# Tuning a minibinder against a serine/threonine protein kinase

Target, a serine/threonine protein kinase or possibly one domain of it: MSPSWKQFGIKAEFVERVKVKMKNPATKERIKGLLEGITKYDLQDRAKVRKWAKTFAKILNEPLTETQEDQLVNFIIAQKIDPNNMLHLIKLYTMFR

Starting binder, 79 residues: MSELAKKFKKVLDEGIDDPEELQNKLLEAMREYAKANGGDKDLSNKELKKIFYKFQPKDIFFEDDILEAAKVGEALLLN

The two are predicted to dock like this:
């Protein structure tokens, strides 16, 4: 079964590049700092999610088209992520490992 | 790496695809840790989820974030 993010048009090559860049400790800590205190309500706010996607793309040097931004936003909204829910954390882990 | 983190690592290395099965194995690792270290050996899954909620990562969901958070989980399981 293909990963659910592929169904939103997100490319595997992009996901792999992001995973590799996130291995850099300074990059990871910078992105973690920007996500500190994020709530489930923030993750349902399309404008906030788009702003985060643009900021992360800049940090990762992964420029996004407007279509790619839409794809990422739509994916995040569709997941209905609650950062405090253990099963949601586990599902995200299994999607991206 | 802390003792609970080592138990979590072993579970994560099994490569379990079903998120509910993986969750249950992580909860069992928490129960095993509590039993081995003088905590409450009879914690229910509901109680273990409440404890996990207190220490789980809130921002990034990679393996090392899960393992790093487990250090806090040890203290919570023994109280």
């Amino acid at each position: 079964m293909s990963p659910s993010w592929k169904q939103f048009g997100i490319k595997a090559e992009f996901v792999e590049r992001v995973k590799v860049k996130m291995k850099n400790p300074a990059t990871k800590e910078r992105i973690k700092g920007l996500l500190e205190g994020i709530t489930k309500y923030d993750l349902q706010d399309r404008a906030k999610v788009r702003k985060w996607a643009k900021t992360f793309a800049k940090i990762l040097n992964e420029p996004l088209t407007e279509t790619q931004e839409d794809q990422l936003v739509n994916f995040i909204i569709a997941q209905k992520i609650d950062p405090n829910n253990m099963l949601h954390l586990i599902k995200l882990y299994t999607m991206f490992r | 790496m802390s003792e609970l983190a080592k138990k979590f690592k072993k579970v994560l290395d099994e490569g379990i695809d079903d998120p509910e099965e993986l969750q249950n194995k992580l909860l069992e690792a928490m129960r095993e840790y509590a039993k081995a270290n003088g905590g409450d050996k009879d914690l229910s899954n509901k109680e273990l989820k409440k404890i996990f909620y207190k220490f789980q990562p809130k921002d990034i969901f990679f393996e090392d974030d899960i393992l790093e958070a487990a250090k806090v989980g040890e203290a919570l399981l023994l109280n």

The site had two neighbouring parts. One ran from target Asn84 to Arg97, mostly along a helix presenting Met86, Leu87, Leu89, Ile90 and Tyr93, and met the binder's helices and loops. The other comprised target Met22, Lys28, Lys32 and Leu35, and faced the binder's loop around residues 59–62 and the start of its fourth helix.

All structures and effects described here were computed for the binding interface, not measured. Each design was built on the baseline, the best sequence up to that point.

## Design 1: p.Ile60Val + p.Phe62Ile

Both substitutions shrank hydrophobic loop residues: binder Ile60 lay against target Lys28 and Lys32, and Phe62 against target Met22. The pair probably left the binder holding far less tightly, and it was dropped. No reliable binding arrangement emerged. The loop may need the bulk of one or both side chains to reach the target.

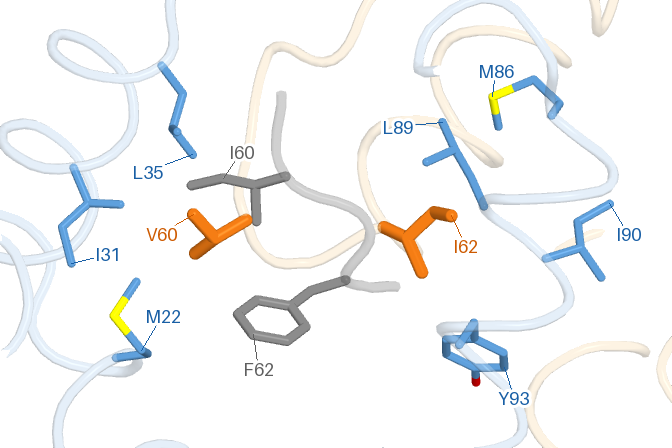
p.Ile60Val + p.Phe62Ile near target Met22, Ile31 and Leu35, with old side chains gray, new ones orange and target residues blue. Here and below, any dashes link polar atoms that lie close in one sampled model; the text follows the consensus of the predictions, so the two can differ.

## Design 2: p.Gly15Glu + p.Asp59Tyr

Binder Gly15 only grazed target Arg97, while Asp59 rested on target Leu35. Once these substitutions were in place, the binder was predicted to bind more tightly, and this became the baseline. Glu15 remained marginal, and Tyr59 kept the leucine contact. An aromatic ring should suit that greasy neighbour better than a carboxylate, although the two changes were not separated.

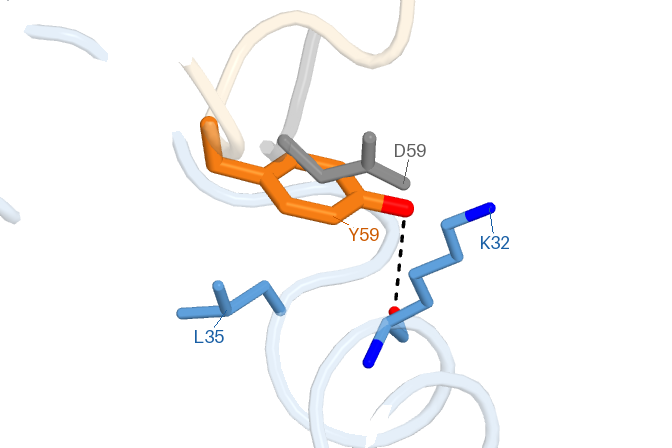
p.Asp59Tyr beside target Lys32 and Leu35.

## Design 3: p.Tyr53Met + p.Pro57Met + p.Glu63Lys

Binder Tyr53 leaned on and hydrogen-bonded to target Asn84, Pro57 touched target Lys32, and Glu63 brushed target Tyr93. The design was a predicted improvement on the baseline, and all three substitutions were carried forward.

Met53 gave up the hydrogen bond but reached target Met86 and Leu89 as well as Asn84, and binder Lys49 gained contact with target Met86. Met57 and Lys63 kept their predecessors' partners. A flexible methionine fitting the hydrophobic patch is a plausible explanation, though the credit belongs to the set.

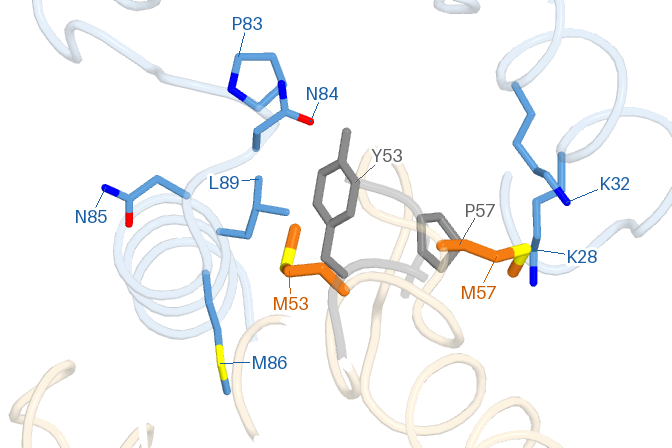
p.Tyr53Met + p.Pro57Met with target Lys32, Asn84, Met86 and Leu89.

## Design 4: p.Asp40Lys + p.Lys49Glu + p.Gln56Asn

Of these binder residues, only Lys49 had a steady partner, target Met86. All told, predicted binding was about the same, so the baseline stayed. Glu49 still touched the methionine, suggesting that the contact used the side chain's carbon stem regardless of charge. Hydrogen bonds from binder Gln23 and Lys58 disappeared without evident cost.

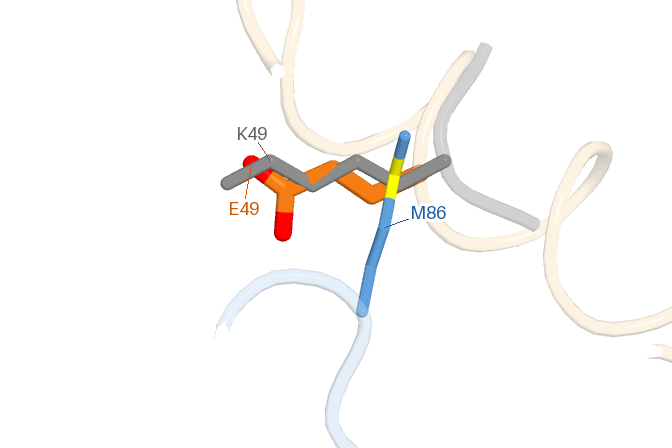
p.Lys49Glu next to target Met86.

## Design 5: p.Glu15Asp + p.Phe61Glu + p.Ile66Ser

Binder Glu15 skimmed target Arg97, Phe61 sat against target Leu89, Ile90 and Tyr93, and Ile66 also met that tyrosine. With these substitutions, the binder likely fell far below the baseline, and they were discarded. The model could not place it with confidence. Putting a carboxylate into the hydrophobic seat of Phe61 is the most obvious suspect.

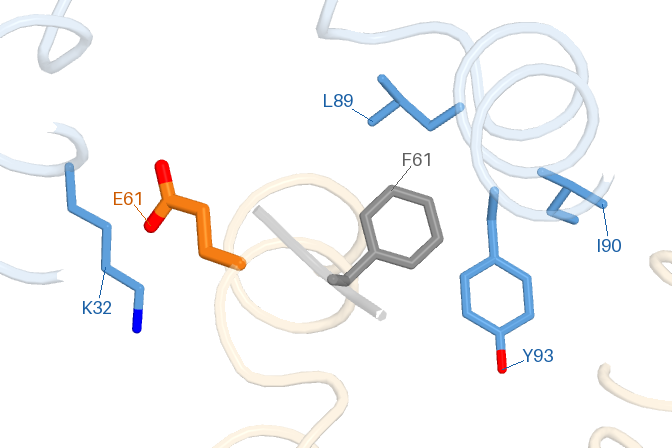
p.Phe61Glu among target Leu89, Ile90 and Tyr93.

## Design 6: p.Glu15Leu + p.Glu20Gly + p.Phe52Ala

Here binder Glu15, at the fringe of target Arg97, changed along with Glu20, which touched target Leu87, and Phe52, which covered target Met86. Versus the baseline, this was probably a much weaker binder, and it was not kept.

The binder shifted, Leu15 and Gly20 had no steady partners, and its Tyr59 left target Leu35. Ala52 still reached target Met86, but a methyl group buries far less than a ring. Glycine may also have loosened the second helix.

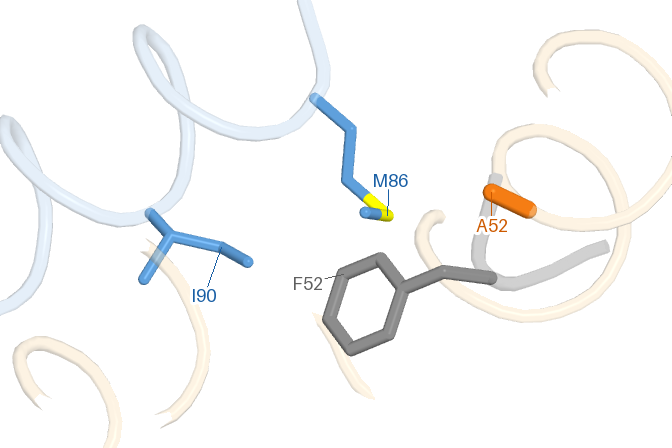
p.Phe52Ala near target Met86 and Ile90.

## Design 7: p.Lys7Arg + p.Gln56Asn

Neither binder Lys7 nor Gln56 touched the target consistently. These conservative substitutions probably left binding about as tight, and the baseline was retained. The new residues also stayed clear of the target. Binder Ile60 lost contacts while Tyr59 and Phe61 gained some, perhaps because neighbours in this loop can compensate for each other.

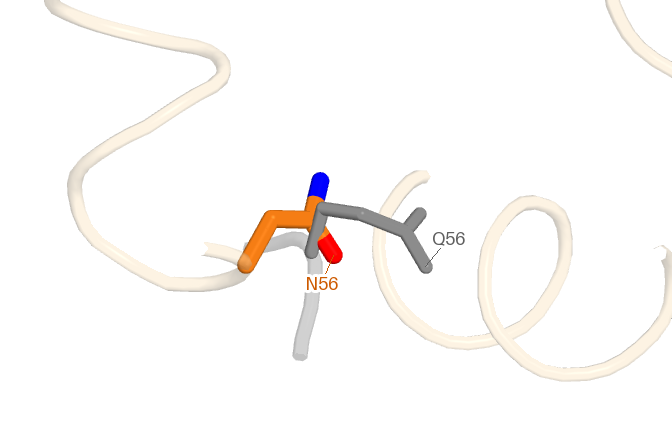
p.Gln56Asn, with no target residue near enough to be drawn.

## Design 8: p.Glu20Val + p.Met57Asp + p.Ile66Leu

Binder Glu20, Met57 and Ile66 lay against target Leu87, Lys32 and Tyr93, respectively. After substitution, the binder was expected to bind much as before, and the baseline stood. Val20 kept its contact, Asp57 added a salt bridge to target Lys32, and Leu66 lost the tyrosine. Gains and losses may have cancelled, or these positions may simply be tolerant.

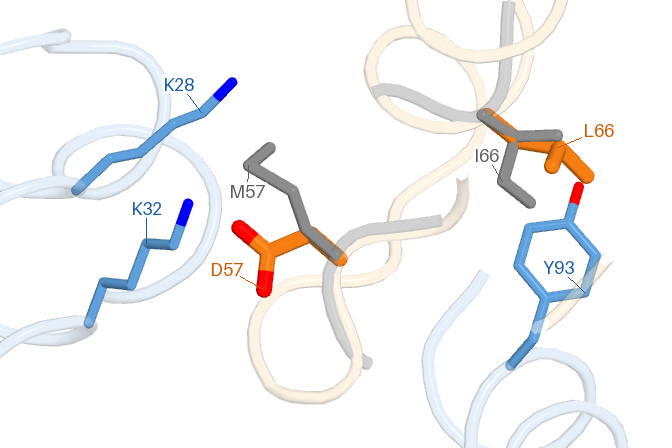
p.Met57Asp + p.Ile66Leu with target Lys28, Lys32 and Tyr93.

## Design 9: p.Asp17Glu + p.Leu27Lys + p.Phe52Trp

Binder Asp17 formed a salt bridge with target Arg97, while Leu27 and Phe52 both pressed on target Met86. The prediction was a large regression from the baseline, so the design was set aside.

The binder moved, Glu17 lost the salt bridge, and Lys27 made no steady contact. Trp52 reached target Ile90 as well as Met86, but binder Lys49 and Met53 came off that methionine. A larger ring and a new charge may together have disrupted the packing around it.

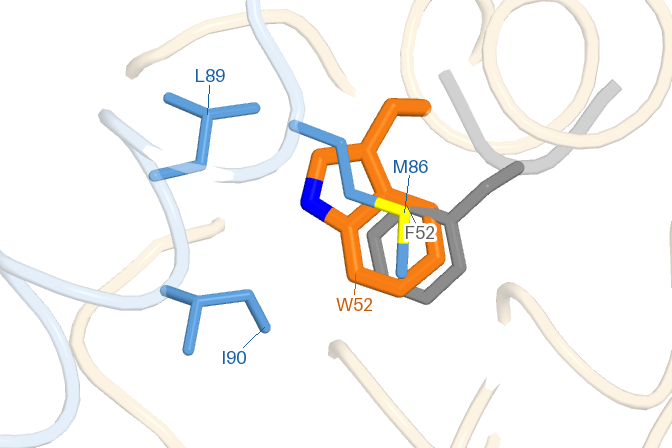
p.Phe52Trp with target Met86, Leu89 and Ile90, the earlier binder superposed on the new model.

## Design 10: p.Ile16Trp + p.Lys58Phe + p.Phe61Ser

Binder Ile16 hydrogen-bonded through its backbone to target Arg97, Lys58 hydrogen-bonded to target Asn84, and Phe61 occupied the target's Leu89–Ile90–Tyr93 patch. Overall, the variant was predicted to bind far more weakly and went no further. The binder repositioned, none of the new residues held a contact, and its Asp17 salt bridge broke. As in design 5, a polar residue at 61 accompanied a large loss, again with other changes present.

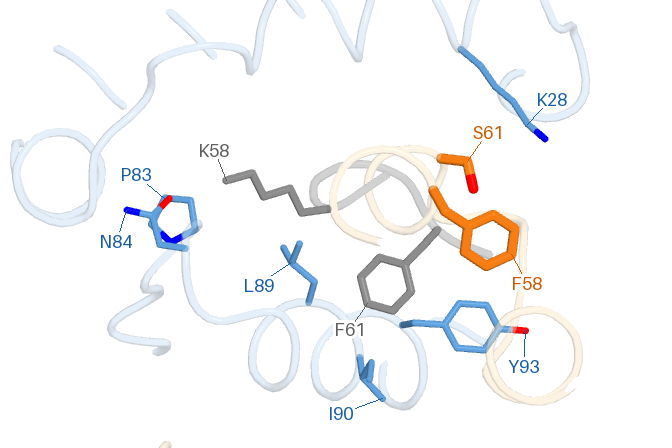
p.Phe61Ser + p.Lys58Phe with target Asn84, Leu89, Ile90 and Tyr93.

## Design 11: p.Asp17Gly + p.Leu27Lys + p.Phe62Glu

Binder Asp17 paired with target Arg97, Leu27 touched target Met86, and Phe62 lay across target Lys19 and Met22. With these replaced, the binder likely ranked well below the baseline, which was unchanged. Its position altered, and all three contacts were lost. Removing a salt bridge while charging two hydrophobic positions offers several plausible causes, none isolated.

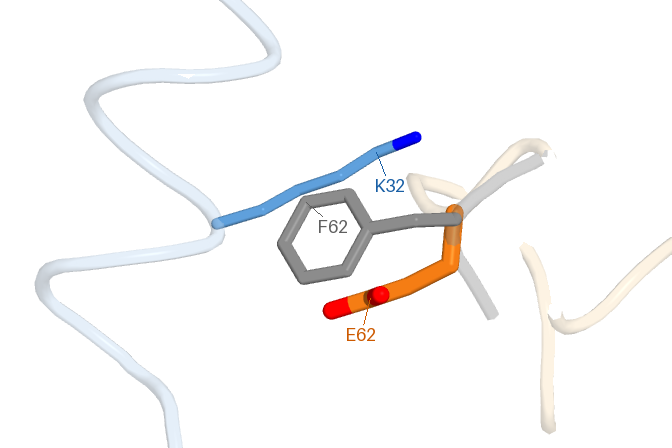
p.Phe62Glu with target Lys32, the earlier binder superposed on the new model.

## Design 12: p.Met53Tyr + p.Met57Pro + p.Tyr59Asp

These substitutions restored three starting residues. In the baseline, binder Met53 touched target Asn84, Met86 and Leu89, and Met57 touched target Lys32. Tyr59 now lay on target Leu35 and Pro83 and hydrogen-bonded to the backbone of target Ile38. Against that baseline, the variant was probably a far weaker binder, and it was dropped.

Tyr53 regained its hydrogen bond but reached only target Asn84, Pro57 had no steady partner, and Asp59 met only target Lys32. Because binder Glu15 and Lys63 were still present, the earlier gains seem to have come mainly from the three reverted positions.

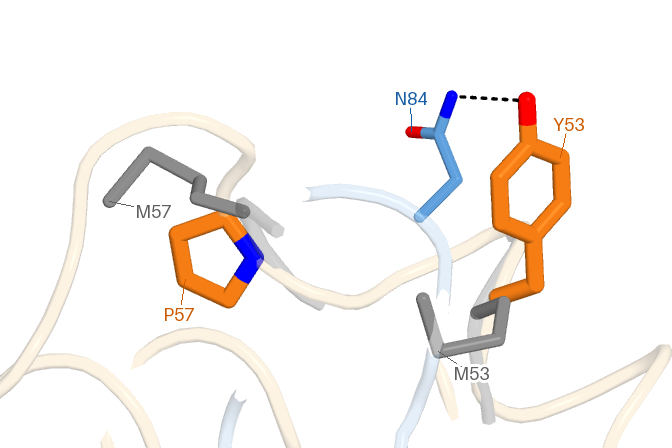
p.Met53Tyr + p.Met57Pro with target Asn84, the earlier binder superposed on the new model.

## Design 13: p.Ala5Ser + p.Gln56Asn

Binder Ala5 and Gln56 both lacked steady target partners. The substitutions probably left affinity essentially unchanged and were not adopted. Neither new residue engaged the target. Binder Ile60 again lost its contacts without apparent penalty, hinting that they were not essential.

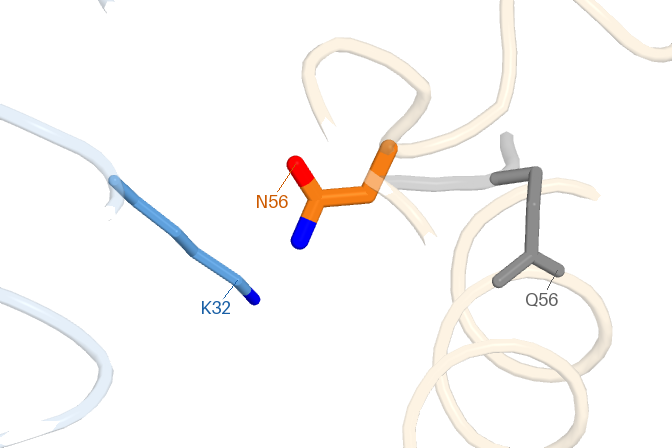
p.Gln56Asn with target Lys32.

## Design 14: p.Glu15Tyr + p.Leu26Ile

Both binder residues were marginal in the baseline, Glu15 near target Arg97 and Leu26 near target Met86 and Ile90. Once they were substituted, predicted binding was far looser, and the baseline held. No trustworthy complex was obtained. Such light contacts do not explain the result, though a β-branched isoleucine might disturb the binder's own helix packing.

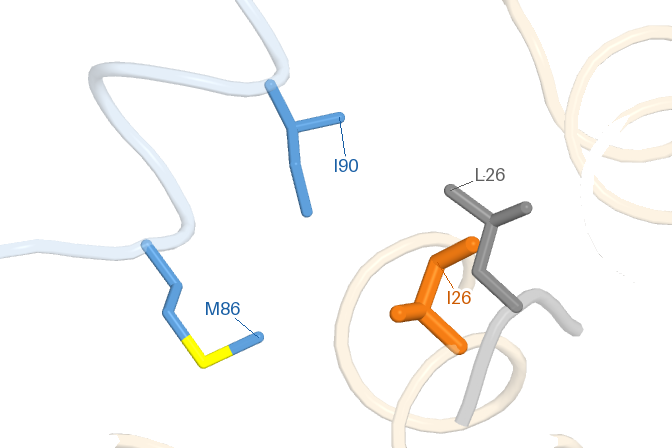
p.Leu26Ile near target Met86 and Ile90.

## Design 15: p.Leu22Gln + p.Gln23Arg

Binder Leu22 nestled against target Ile90 and Tyr93. Gln23 lay on target Met86 and Leu87 and hydrogen-bonded to the latter's backbone. This pair was computed to be a major step back and was not kept. The binder found no dependable placement, possibly because an amide at 22 and a long, charged side chain at 23 were poor matches for this hydrophobic face.

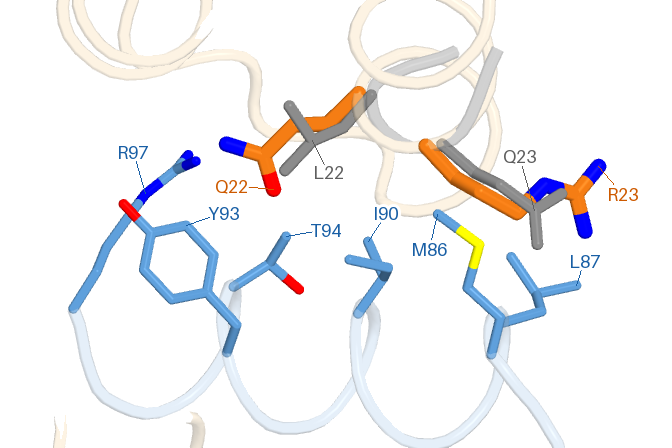
p.Leu22Gln + p.Gln23Arg, superposed on the earlier model, with target Met86, Leu87, Ile90 and Tyr93.

## Design 16: p.Glu15Asp + p.Gln23Phe + p.Tyr59Asp

Binder Glu15 grazed target Arg97, Gln23 engaged target Met86 and Leu87, and Tyr59 contacted target Leu35, Ile38 and Pro83. On balance, the variant was expected to bind more weakly, and the baseline remained.

Phe23 added target Ile90 but could not make the hydrogen bond, while Asp59 only brushed target Lys32. Losing the tyrosine probably contributed, consistent with design 12. Asp15 stayed marginal in an intact complex, so it was unlikely to have caused design 5's outcome alone.

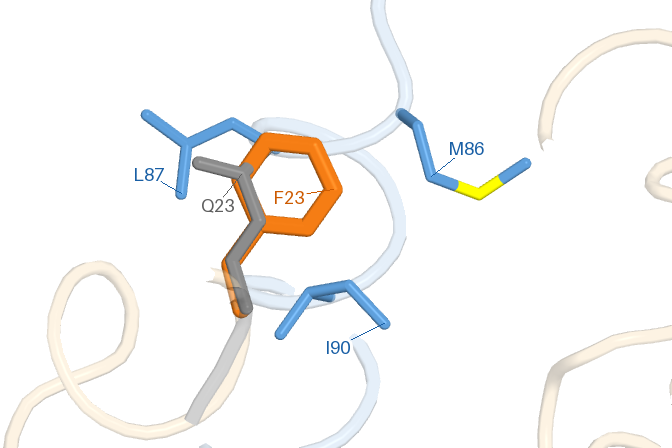
p.Gln23Phe against target Met86, Leu87 and Ile90.

## Design 17: p.Pro19Arg + p.Glu20Phe + p.Asp65Glu

Binder Pro19 touched target Lys91, Glu20 touched target Leu87, and Asp65 formed a salt bridge with target Lys28. With all three changed, the binder likely ranked far below the baseline, and they were discarded. Its placement was too uncertain to assign contacts. Arginine beside target Lys91 could be repulsive, and the longer glutamate might misalign the salt bridge.

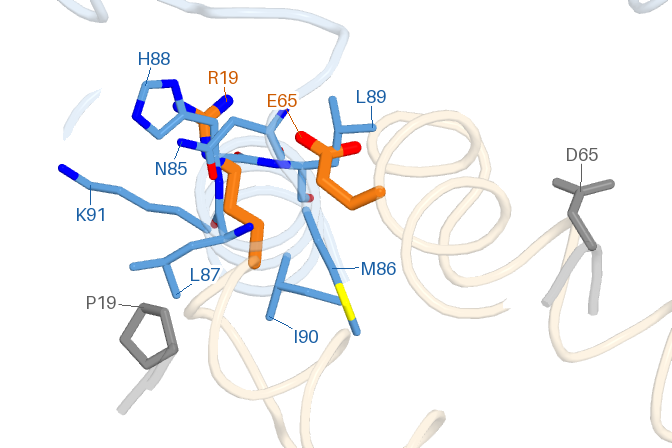
p.Pro19Arg + p.Asp65Glu, superposed on the earlier model, with target Met86, Leu87, Ile90 and Lys91.

## The resulting binder and the target's preferences

The best overall was design 3, carrying p.Gly15Glu + p.Tyr53Met + p.Pro57Met + p.Asp59Tyr + p.Glu63Lys. It was predicted to bind far better than the starting binder, with a confidently modelled interface.

Final sequence: MSELAKKFKKVLDEEIDDPEELQNKLLEAMREYAKANGGDKDLSNKELKKIFMKFQMKYIFFKDDILEAAKVGEALLLN

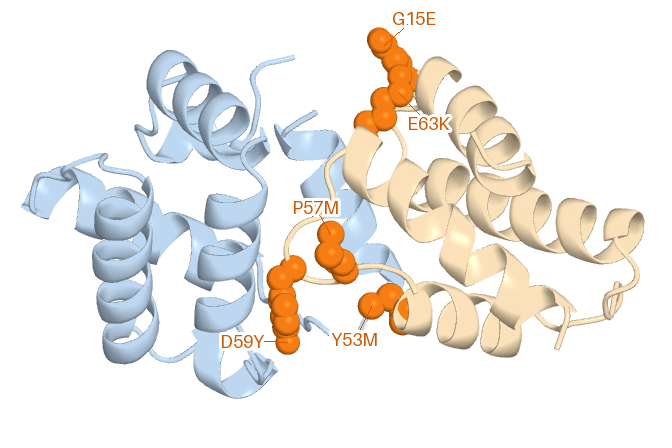
The final complex, with the target pale blue, the binder pale orange and side chains that differ from the start as orange spheres.

The predictions favor hydrophobic coverage of target Met86, Leu89, Ile90 and Tyr93, supplied by binder Leu22, Leu27, Phe52, Met53 and Phe61. In the loop, they favor aromatic rings at binder 59 and 62, with tyrosine reaching target Leu35, Pro83 and the Ile38 backbone, and phenylalanine covering target Met22. Around this core, the preferred design kept binder Asp17 paired with target Arg97, Asp65 paired with target Lys28, and Gln23 bonded to the target's Leu87 backbone.

Binder positions 5, 7, 40, 49 and 56 appeared tolerant, as did modest changes at 20 and 66 and aspartate at 57. Since substitutions always came in groups, individual assignments remain inferences. The predictions argue against polar or charged residues at binder 22, 27, 61 and 62, aspartate at 59, and making Phe52 much smaller or larger.